# Antibody variants against a stress-response A/B barrel domain-containing protein

Target sequence: MQYPERRFSTIDFLQELGILGQMITHVVVFWLDKPYGENRERLLAATKLLGKIAGADNFRAGVTVPSSRGVVDDSFAVAISMDFADQEAADSYQAHPEHQKFIQEAVKPLVKRFVVYDFGEA

Starting antibody Fv, numbered sequentially along each chain: VH: EVQLVQSGAEVKKPGSSVKVSCKASGGTSNRYVTSWVRQAPGQGLEWMGVIPPILGIINYAQKFQGRVTITADESTSTAYMELSSLRSEDTAVYYCAREESAPHPDISWGQGTLVTVSS VL: NFMLTQPHSVSESPGKTVTISCTRSSGSNGFGDVQWYQQRPGSAPTTVIYEDKNRPSGVPDRFSGSIDSSSNSASLTISGLKTEDEADYYCQSRVSSSWSYVFGGGTKLTVL

Computed backbone of the complex, before any changes:
């Protein structure tokens, strides 16, 4: 069964396209406990399950890209990004059982440090 | 740079409680890990507990489990440690230590808070 | 949990090199990241090494840290010893998967 499409308001459609500036881009950067190689693969696999949570749009997960440029911080292991339609979607994502499972099963055992950046249009 | 300022020295009676504060300035909220560490006179450093930025991950050393409560107030950038049922052997300098979550972490220490437990 | 064992004291002459060991107890599969702290009498600790080998800003390059996984040990090496290096030194590591921390017992460095 398909969800009803485009029965929402013009605002819903514009938010889907990222036009209205209520969208929140959520970025998380992770540093790992040792052993780094094994733990990187475990964390990367776990982060991909986050992308399946409803409301986590344009999900990406990846590893650091080495750089000789001093302004580029390549010391982290894994980064993720995703978009939420609004703050309510972001809050729902954080409360989601799969997100809580990720915290308990991946972050606690694998991550020594992380940083979060949320941004959107002014 | 982050500076950590702790509350002042306290003299306490056995059986009472103490609550030490640790206020950060120049840092950012939600991007740090705060540990509490104590040092009895002439002794080494002893880890008491940690409060990372992840909800539900507050952990205490087993020795202090049941007597220590660590909290944080993000709006004021202040962490707290409360130790109850004080005994004379709890006489120590209590430190907060903070690891910034910035790309190049810095570990800063507060100046210490002397807690003296005596009759 | 594990313990971190440090020598109780070490001593060496100015200009020489000293190494302070930090050995993890029993059967572990290596260290988490190791920090080293310096504490002068009456003062709060300060960080001289973080994440095994990195120096904070302002720490001279004669301080270095290393890991020997085969012996489950970490080392702080101070070359070109100066009298101001006389202090207590503590190693510290994280217990994987539990967000708990362990300090070594501390090493008193005497510069004679």
């Amino acid at each position: 069964m398909q969800y009803p499409e485009r029965r929402f308001s013009t605002i819903d459609f514009l938010q889907e396209l990222g036009i209205l500036g209520q969208m929140i881009t959520h970025v998380v950067v992770f540093w790992l406990d040792k052993p780094y190689g094994e733990n990187r693969e475990r964390l990367l696999a776990a982060t991909k399950l986050l992308g399946k949570i409803a409301g986590a749009d344009n999900f990406r997960a990846g590893v650091t890209v080495p750089s000789s440029r001093g302004v580029v911080d390549d010391s982290f292991a894994v980064a993720i990004s995703m978009d939420f339609a609004d703050q309510e979607a972001a809050d729902s994502y954080q409360a989601h059982p799969e997100h809580q499972k990720f915290i308990q099963e991946a972050v606690k055992p694998l991550v020594k440090r992380f940083v979060v950046y949320d941004f959107g249009e002014a | 740079e982050v500076q950590l300022v702790q509350s002042g020295a306290e003299v306490k009676k056995p059986g009472s409680s103490v609550k030490v504060s640790c206020k950060a300035s120049g840092g950012t909220s939600n991007r740090y890990v705060t540990s509490w560490v104590r040092q009895a006179p002439g002794q080494g450093l002893e880890w008491m507990g940690v409060i990372p930025p992840i909800l539900g991950i507050i952990n205490y050393a087993q020795k202090f489990q049941g007597r220590v409560t660590i909290t944080a107030d993000e709006s004021t950038s202040t962490a707290y440690m409360e130790l109850s049922s004080l005994r004379s052997e709890d006489t120590a300098v209590y430190y907060c230590a903070r690891e910034e979550s910035a790309p190049h972490p810095d570990i800063s220490w507060g100046q210490g808070t002397l807690v003296t437990v005596s009759s | 949990n594990f313990m971190l064992t440090q020598p109780h004291s070490v001593s060496e002459s100015p200009g020489k090199t000293v190494t302070i060991s930090c050995t993890r107890s029993s059967g572990s599969n290596g260290f988490g990241d190791v920090q080293w702290y310096q504490q002068r009498p009456g003062s709060a600790p300060t960080t001289v090494i973080y994440e095994d080998k990195n120096r904070p800003s302002g720490v001279p390059d004669r301080f270095s840290g290393s890991i020997d996984s085969s012996s489950n040990s970490a080392s702080l090496t101070i070359s070109g010893l100066k009298t101001e290096d006389e202090a207590d030194y503590y190693c510290q590591s994280r217990v994987s998967s539990s967000w708990s921390y362990v300090f070594g017992g501390g090493t008193k460095l005497t510069v004679l």

The structures and binding effects described here may be plausible, but all are computed and none is measured.

## The light-chain loops and CDR-H3

Q: How does light-chain F31->A, in CDR-L1, compare with the starting design?

A: It ranks far lower, so the start remains the working design. Light-chain F31 only grazes target K34, yet with alanine the antibody cannot be placed reliably on the target. So slight a contact does not explain the loss.

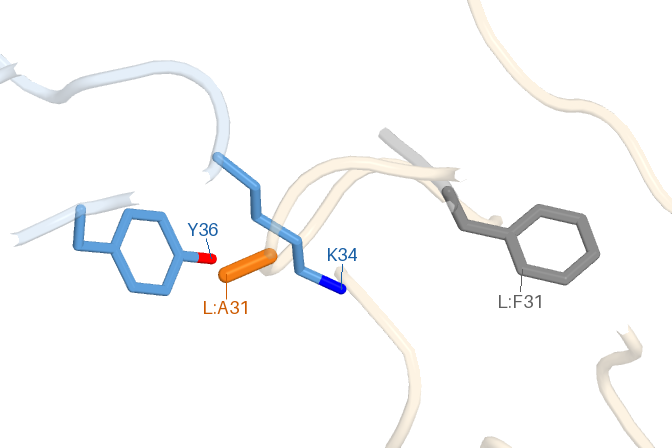
Light-chain F31->A overlaid on the earlier pose, with the old side chain in gray, the new one in orange, and target K34 and Y36 in blue. Only one of the repeated predictions is pictured each time, with dashes for its possible hydrogen bonds; the discussion ignores those that don't recur across predictions.

Q: What does heavy-chain A102->G do in CDR-H3?

A: It is predicted to be advantageous and enters the working design. Either residue makes a backbone hydrogen bond to target R113, on a strand, while light-chain W99 gains one to the backbone of target K108. Glycine's flexibility may let the loops settle more comfortably.

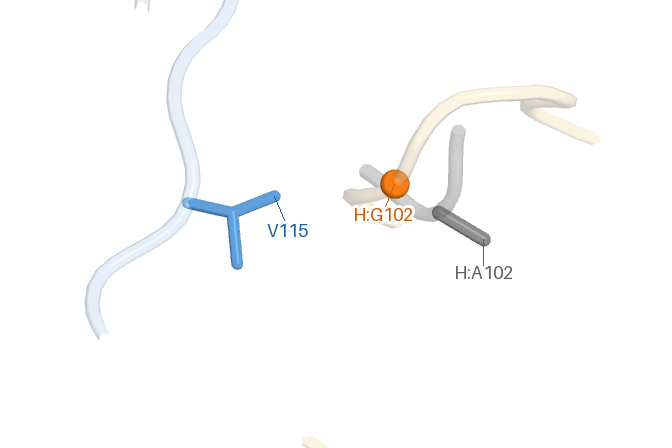
Heavy-chain A102->G beside target V115.

Q: How does light-chain R94->E, in CDR-L3, fare?

A: This candidate is predicted to bind far more weakly and is dropped. Arginine lies against target D33 and K112 and forms a salt bridge with that aspartate. Glutamate puts a negative charge there instead, and the repulsion probably outweighs a new hydrogen bond from light-chain S98 to target D33.

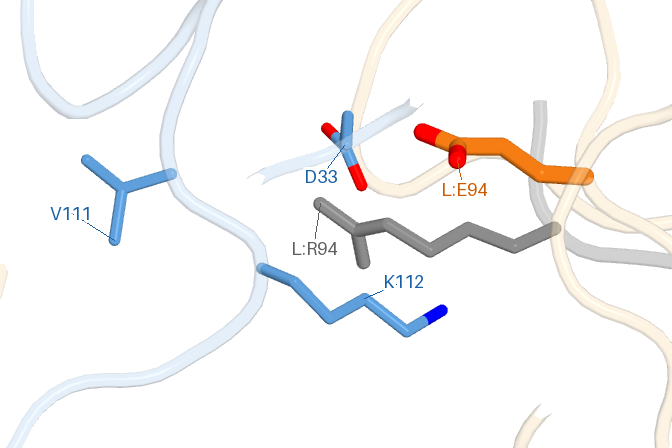
Light-chain R94->E with target D33, V111 and K112.

Q: What follows from light-chain D33->Q, in CDR-L1?

A: The substitution is predicted to be severely damaging and is not kept. The aspartate hydrogen-bonds to target Y36 and rests against target K112 in a salt bridge. Glutamine yields no dependable model of the complex, plausibly because a longer, neutral side chain cannot replace that charge pair.

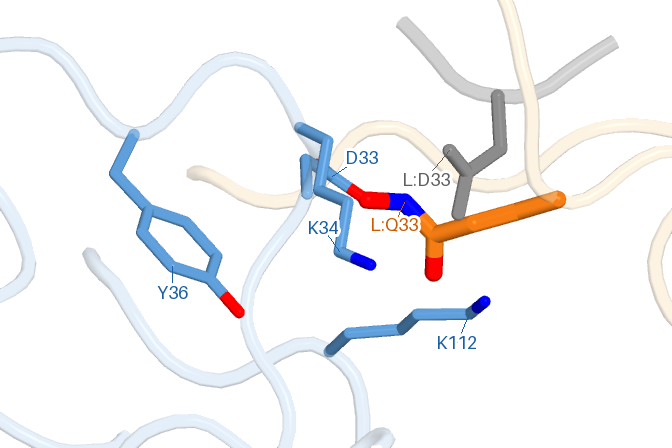
Light-chain D33->Q with target D33, K34, Y36 and K112.

## The target's F114 strand and nearby helices

Q: What is the effect of heavy-chain R31->N, in CDR-H1?

A: The candidate is predicted to bind better and becomes the working design. Arginine has no lasting contact with the target, whereas asparagine sits against target F114 and hydrogen-bonds to its backbone. A short amide seems well suited to the exposed backbone of this strand.

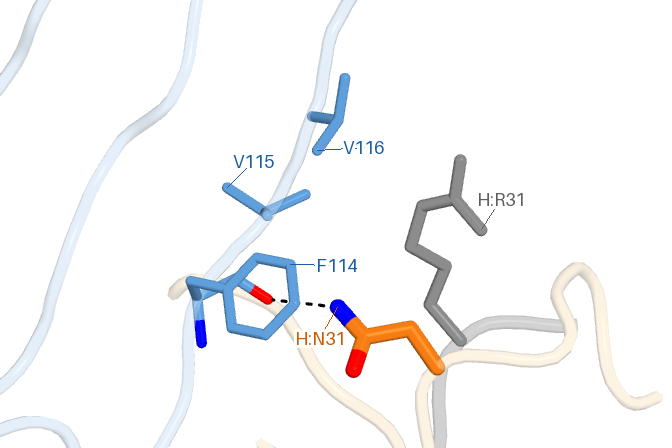
Heavy-chain R31->N with target F114, V115 and V116.

Q: How does heavy-chain I57->L + heavy-chain S101->G + light-chain R94->M compare?

A: It ranks lower, and none of the three is kept. In CDR-H2, leucine retains the contact with target K108 and adds target I103. Glycine, however, gives up serine's hydrogen bond to the target F114 backbone, and methionine trades the salt bridge with target D33 for contact with target K112. The antibody also shifts on the target, so no single substitution can be blamed.

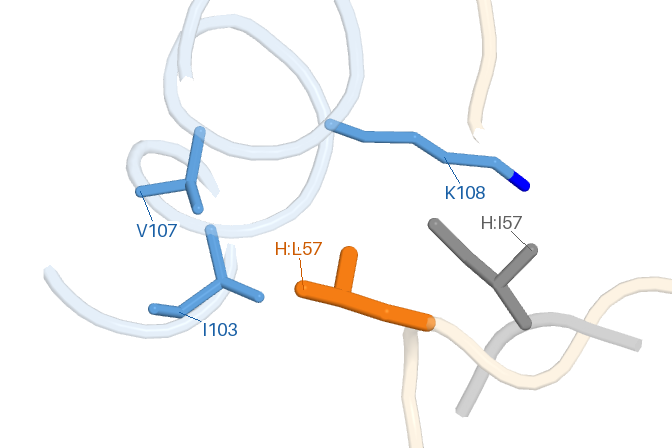
Heavy-chain I57->L with target I103, V107 and K108.

Q: What comes of heavy-chain P52->K + light-chain E51->D + light-chain S97->Y?

A: This candidate is predicted to bind far more tightly, and all three substitutions are carried forward. In CDR-L3, serine's hydrogen bond to the target P109 backbone gives way to a tyrosine that hydrogen-bonds to target N39 and lies against target N39 and L110, both in helices. In CDR-L2, aspartate preserves glutamate's salt bridges with target K112 and R113. In CDR-H2, lysine just brushes target F114, where proline had no stable contact.

Elsewhere, light-chain D33 gains contacts with target D33 and a salt bridge with target K34, while light-chain R94 loses its salt bridge. Tyrosine's reach across two helices is an appealing explanation, but its share of the gain is not isolated.

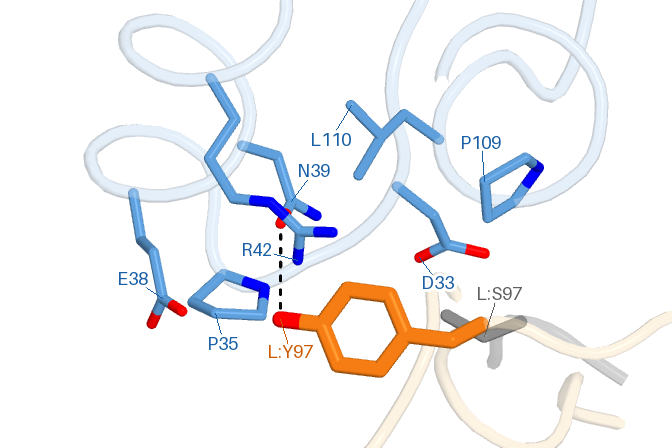
Light-chain S97->Y among target residues including N39, P109 and L110.

Q: What does heavy-chain L55->W do in CDR-H2?

A: It is predicted to bind worse, so leucine stays. Leucine nestles against target V107 and F114, with a backbone hydrogen bond to target K108. Tryptophan keeps these and also presses on target K108 and V111. The contacts show no clear cause, though the large ring may fit less comfortably.

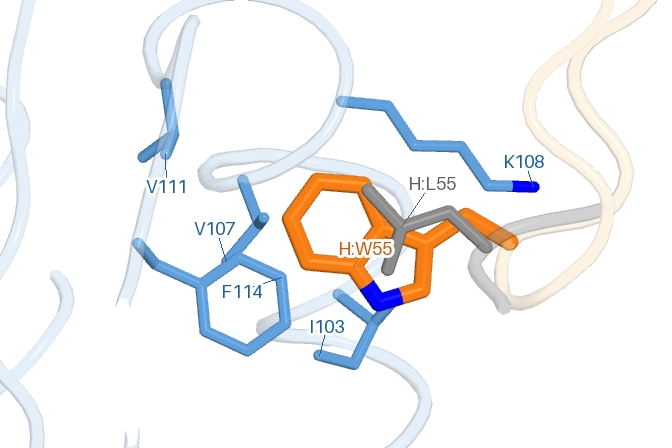
Heavy-chain L55->W with target V107, K108, V111 and F114.

Q: How does heavy-chain P103->L, in CDR-H3, fare?

A: By the model, this candidate is less likely to bind, and it is set aside. Proline touches target W31 and D73, while leucine keeps only the tryptophan contact. Light-chain D33 also loses its packing against target D33. Proline's rigid ring may help hold the loop in shape.

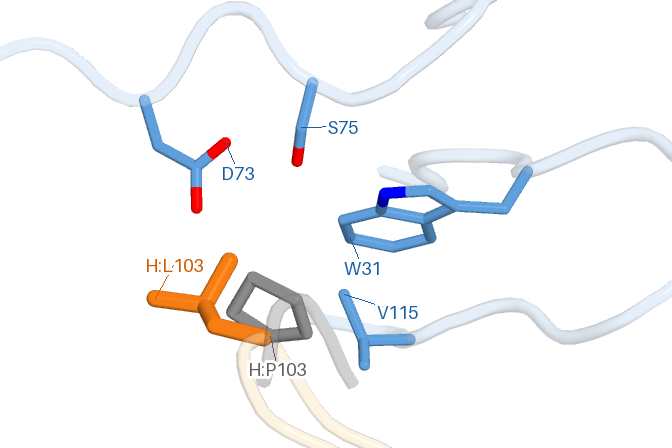
Heavy-chain P103->L with target W31, D73, S75 and V115.

Q: What happens with heavy-chain N31->F?

A: The substitution is predicted to be damaging and is dropped. Phenylalanine spreads along target F114, V115 and V116, but cannot make asparagine's hydrogen bond to the strand backbone. Broader nonpolar contact apparently does not make up for that bond.

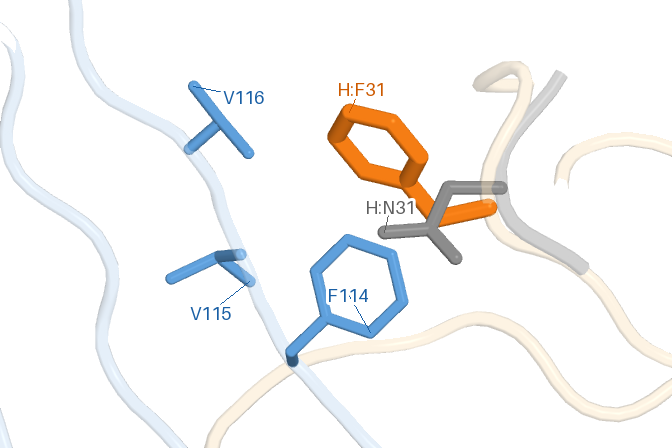
Heavy-chain N31->F with target F114, V115 and V116.

Q: What happens with heavy-chain N31->W?

A: It ranks far lower, and asparagine remains. Tryptophan still meets target F114 but lacks the hydrogen bond, and heavy-chain L55 loses its own contact with that residue. The bulky ring may disturb neighbouring packing as well as removing a polar anchor.

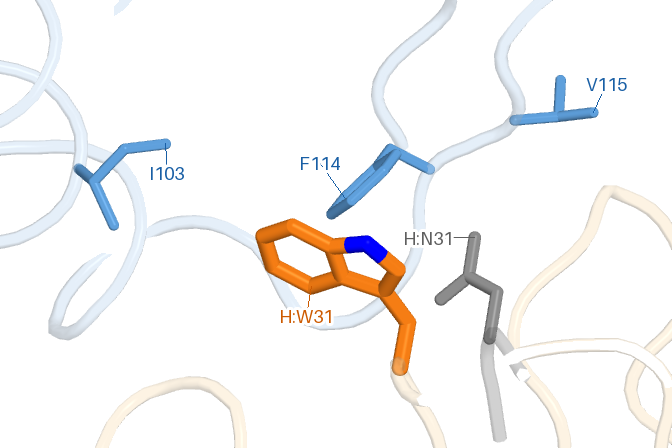
Heavy-chain N31->W with target I103, F114 and V115.

## Around target K34, K112 and R113

Q: How does heavy-chain N31->D + light-chain D51->N + light-chain S96->G compare?

A: The model finds it much less likely to bind, and the working design stands. Beforehand, heavy-chain N31 bonds to the target F114 backbone, light-chain D51 pairs with target K112 and R113, and light-chain S96 skims target K34. Afterwards, no trustworthy binding arrangement emerges. Neutralizing the acid that faces two basic residues could be costly, as could losing asparagine's hydrogen-bond donor, but the effects cannot be separated.

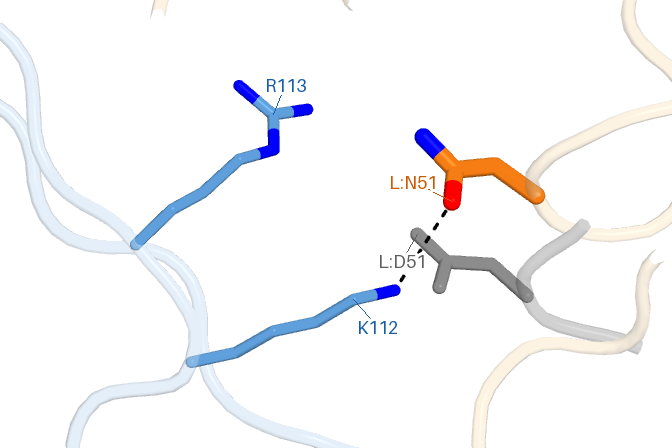
Light-chain D51->N with target K112 and R113.

Q: What comes of light-chain F31->Y + G32->I + Y97->L?

A: The candidate is predicted to bind more weakly and is not adopted. Light-chain Y31 turns a glancing contact into packing against target K34 and P35, while isoleucine loses glycine's faint contacts with target D33 and K34. Leucine only brushes target N39 and L110 and lacks tyrosine's hydrogen bond. Heavy-chain E99 also loses its salt bridge with target R113, so several losses may contribute.

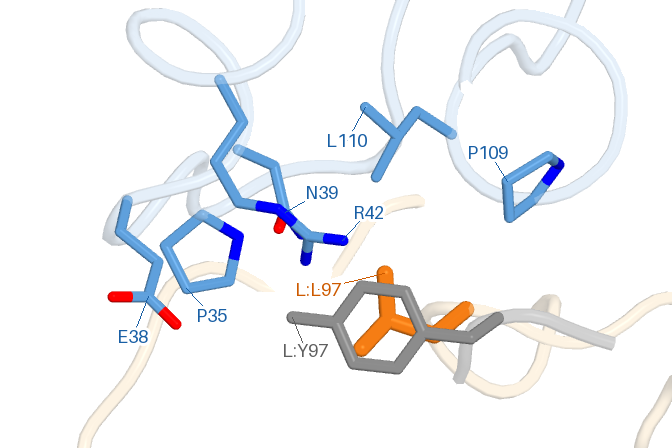
Light-chain Y97->L among target residues including N39, P109 and L110.

Q: What is the effect of heavy-chain E100->A, in CDR-H3?

A: It is predicted to be tolerated, ranking about level, and the working design keeps glutamate. That side chain only grazes target R113, and alanine makes no persistent contact. An acid that is near a basic residue without pairing with it seems to add little.

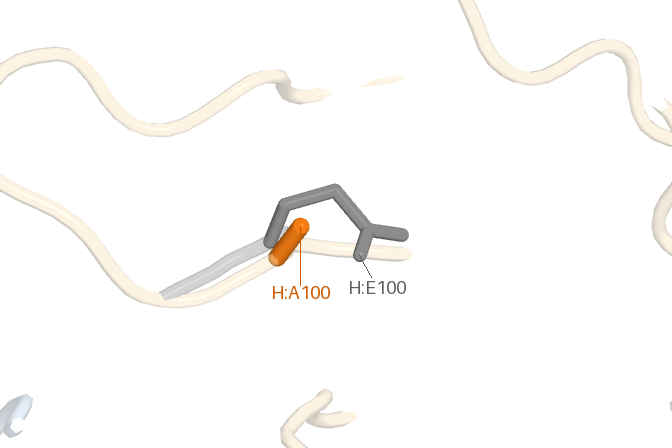
Heavy-chain E100->A, with no target residue close enough to be drawn.

## The target's stretch from V107 to V111

Q: How does light-chain W99->Y, in CDR-L3, fare?

A: It ranks lower, so tryptophan is retained. The hydrogen bond moves from the backbone of target K108 to that of target V111, and light-chain Y97 no longer rests against target N39. Tryptophan's geometry may position this loop better.

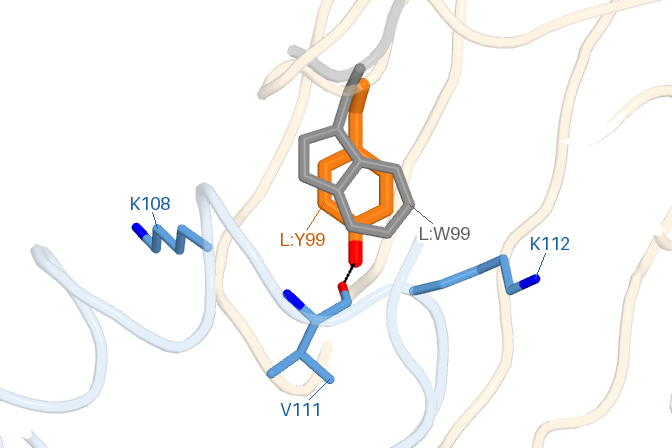
Light-chain W99->Y with target K108, V111 and K112.

Q: What does heavy-chain L55->Q do?

A: This candidate is predicted to bind worse and is left behind. Glutamine still touches target V107 and F114, but exchanges the hydrogen bond to target K108 for bonds to the backbone of target V107 and V111. Light-chain contacts around target D33 rearrange, and heavy-chain E99 loses its salt bridge with target R113. Together with the tryptophan result, this suggests a site suited to a medium-sized nonpolar residue.

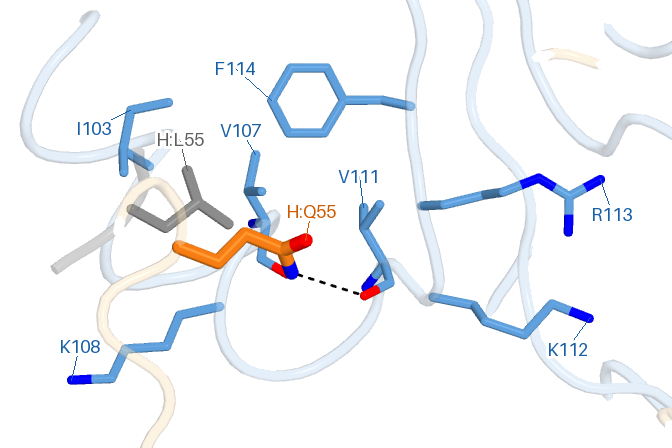
Heavy-chain L55->Q among target residues including V107, K108, V111 and F114.

## The whole interface

The best design carries heavy-chain R31->N + P52->K + A102->G and light-chain E51->D + S97->Y, and is predicted to bind far better than the start.

Its sequence: VH: EVQLVQSGAEVKKPGSSVKVSCKASGGTSNNYVTSWVRQAPGQGLEWMGVIKPILGIINYAQKFQGRVTITADESTSTAYMELSSLRSEDTAVYYCAREESGPHPDISWGQGTLVTVSS VL: NFMLTQPHSVSESPGKTVTISCTRSSGSNGFGDVQWYQQRPGSAPTTVIYDDKNRPSGVPDRFSGSIDSSSNSASLTISGLKTEDEADYYCQSRVSYSWSYVFGGGTKLTVL

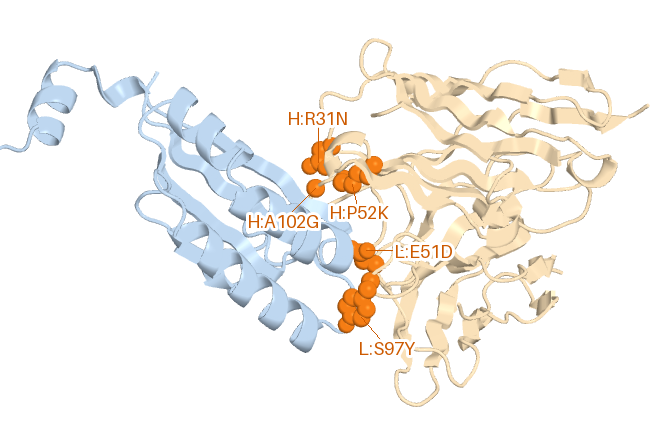
The final complex, with the target in pale blue, the antibody in pale orange, and side chains that differ from the start as orange spheres.

The predictions favor acids that pair directly with the target's basic residues: light-chain D33 with target K34 and K112, light-chain D51 with target K112 and R113, light-chain D52 with target K34, and heavy-chain E99 with target R113. Along the strand bearing target R113 and F114, they favor small residues that form hydrogen bonds, namely heavy-chain N31, S101 and, through its backbone, G102.

Around these, the preferred packing comes from heavy-chain L55 against target V107 and F114, and heavy-chain P103 against target W31 and D73. Aromatics that can hydrogen-bond suit the helices, with light-chain Y97 at target N39 and L110, and light-chain W99 at target K108.

The predictions argue against large rings at heavy-chain 31 or 55, glutamine at heavy-chain 55 or light-chain 33, an acid at light-chain 94, and trimming light-chain F31 to alanine. Overall, they favor matched charges and well-placed hydrogen bonds over simply touching more of the target.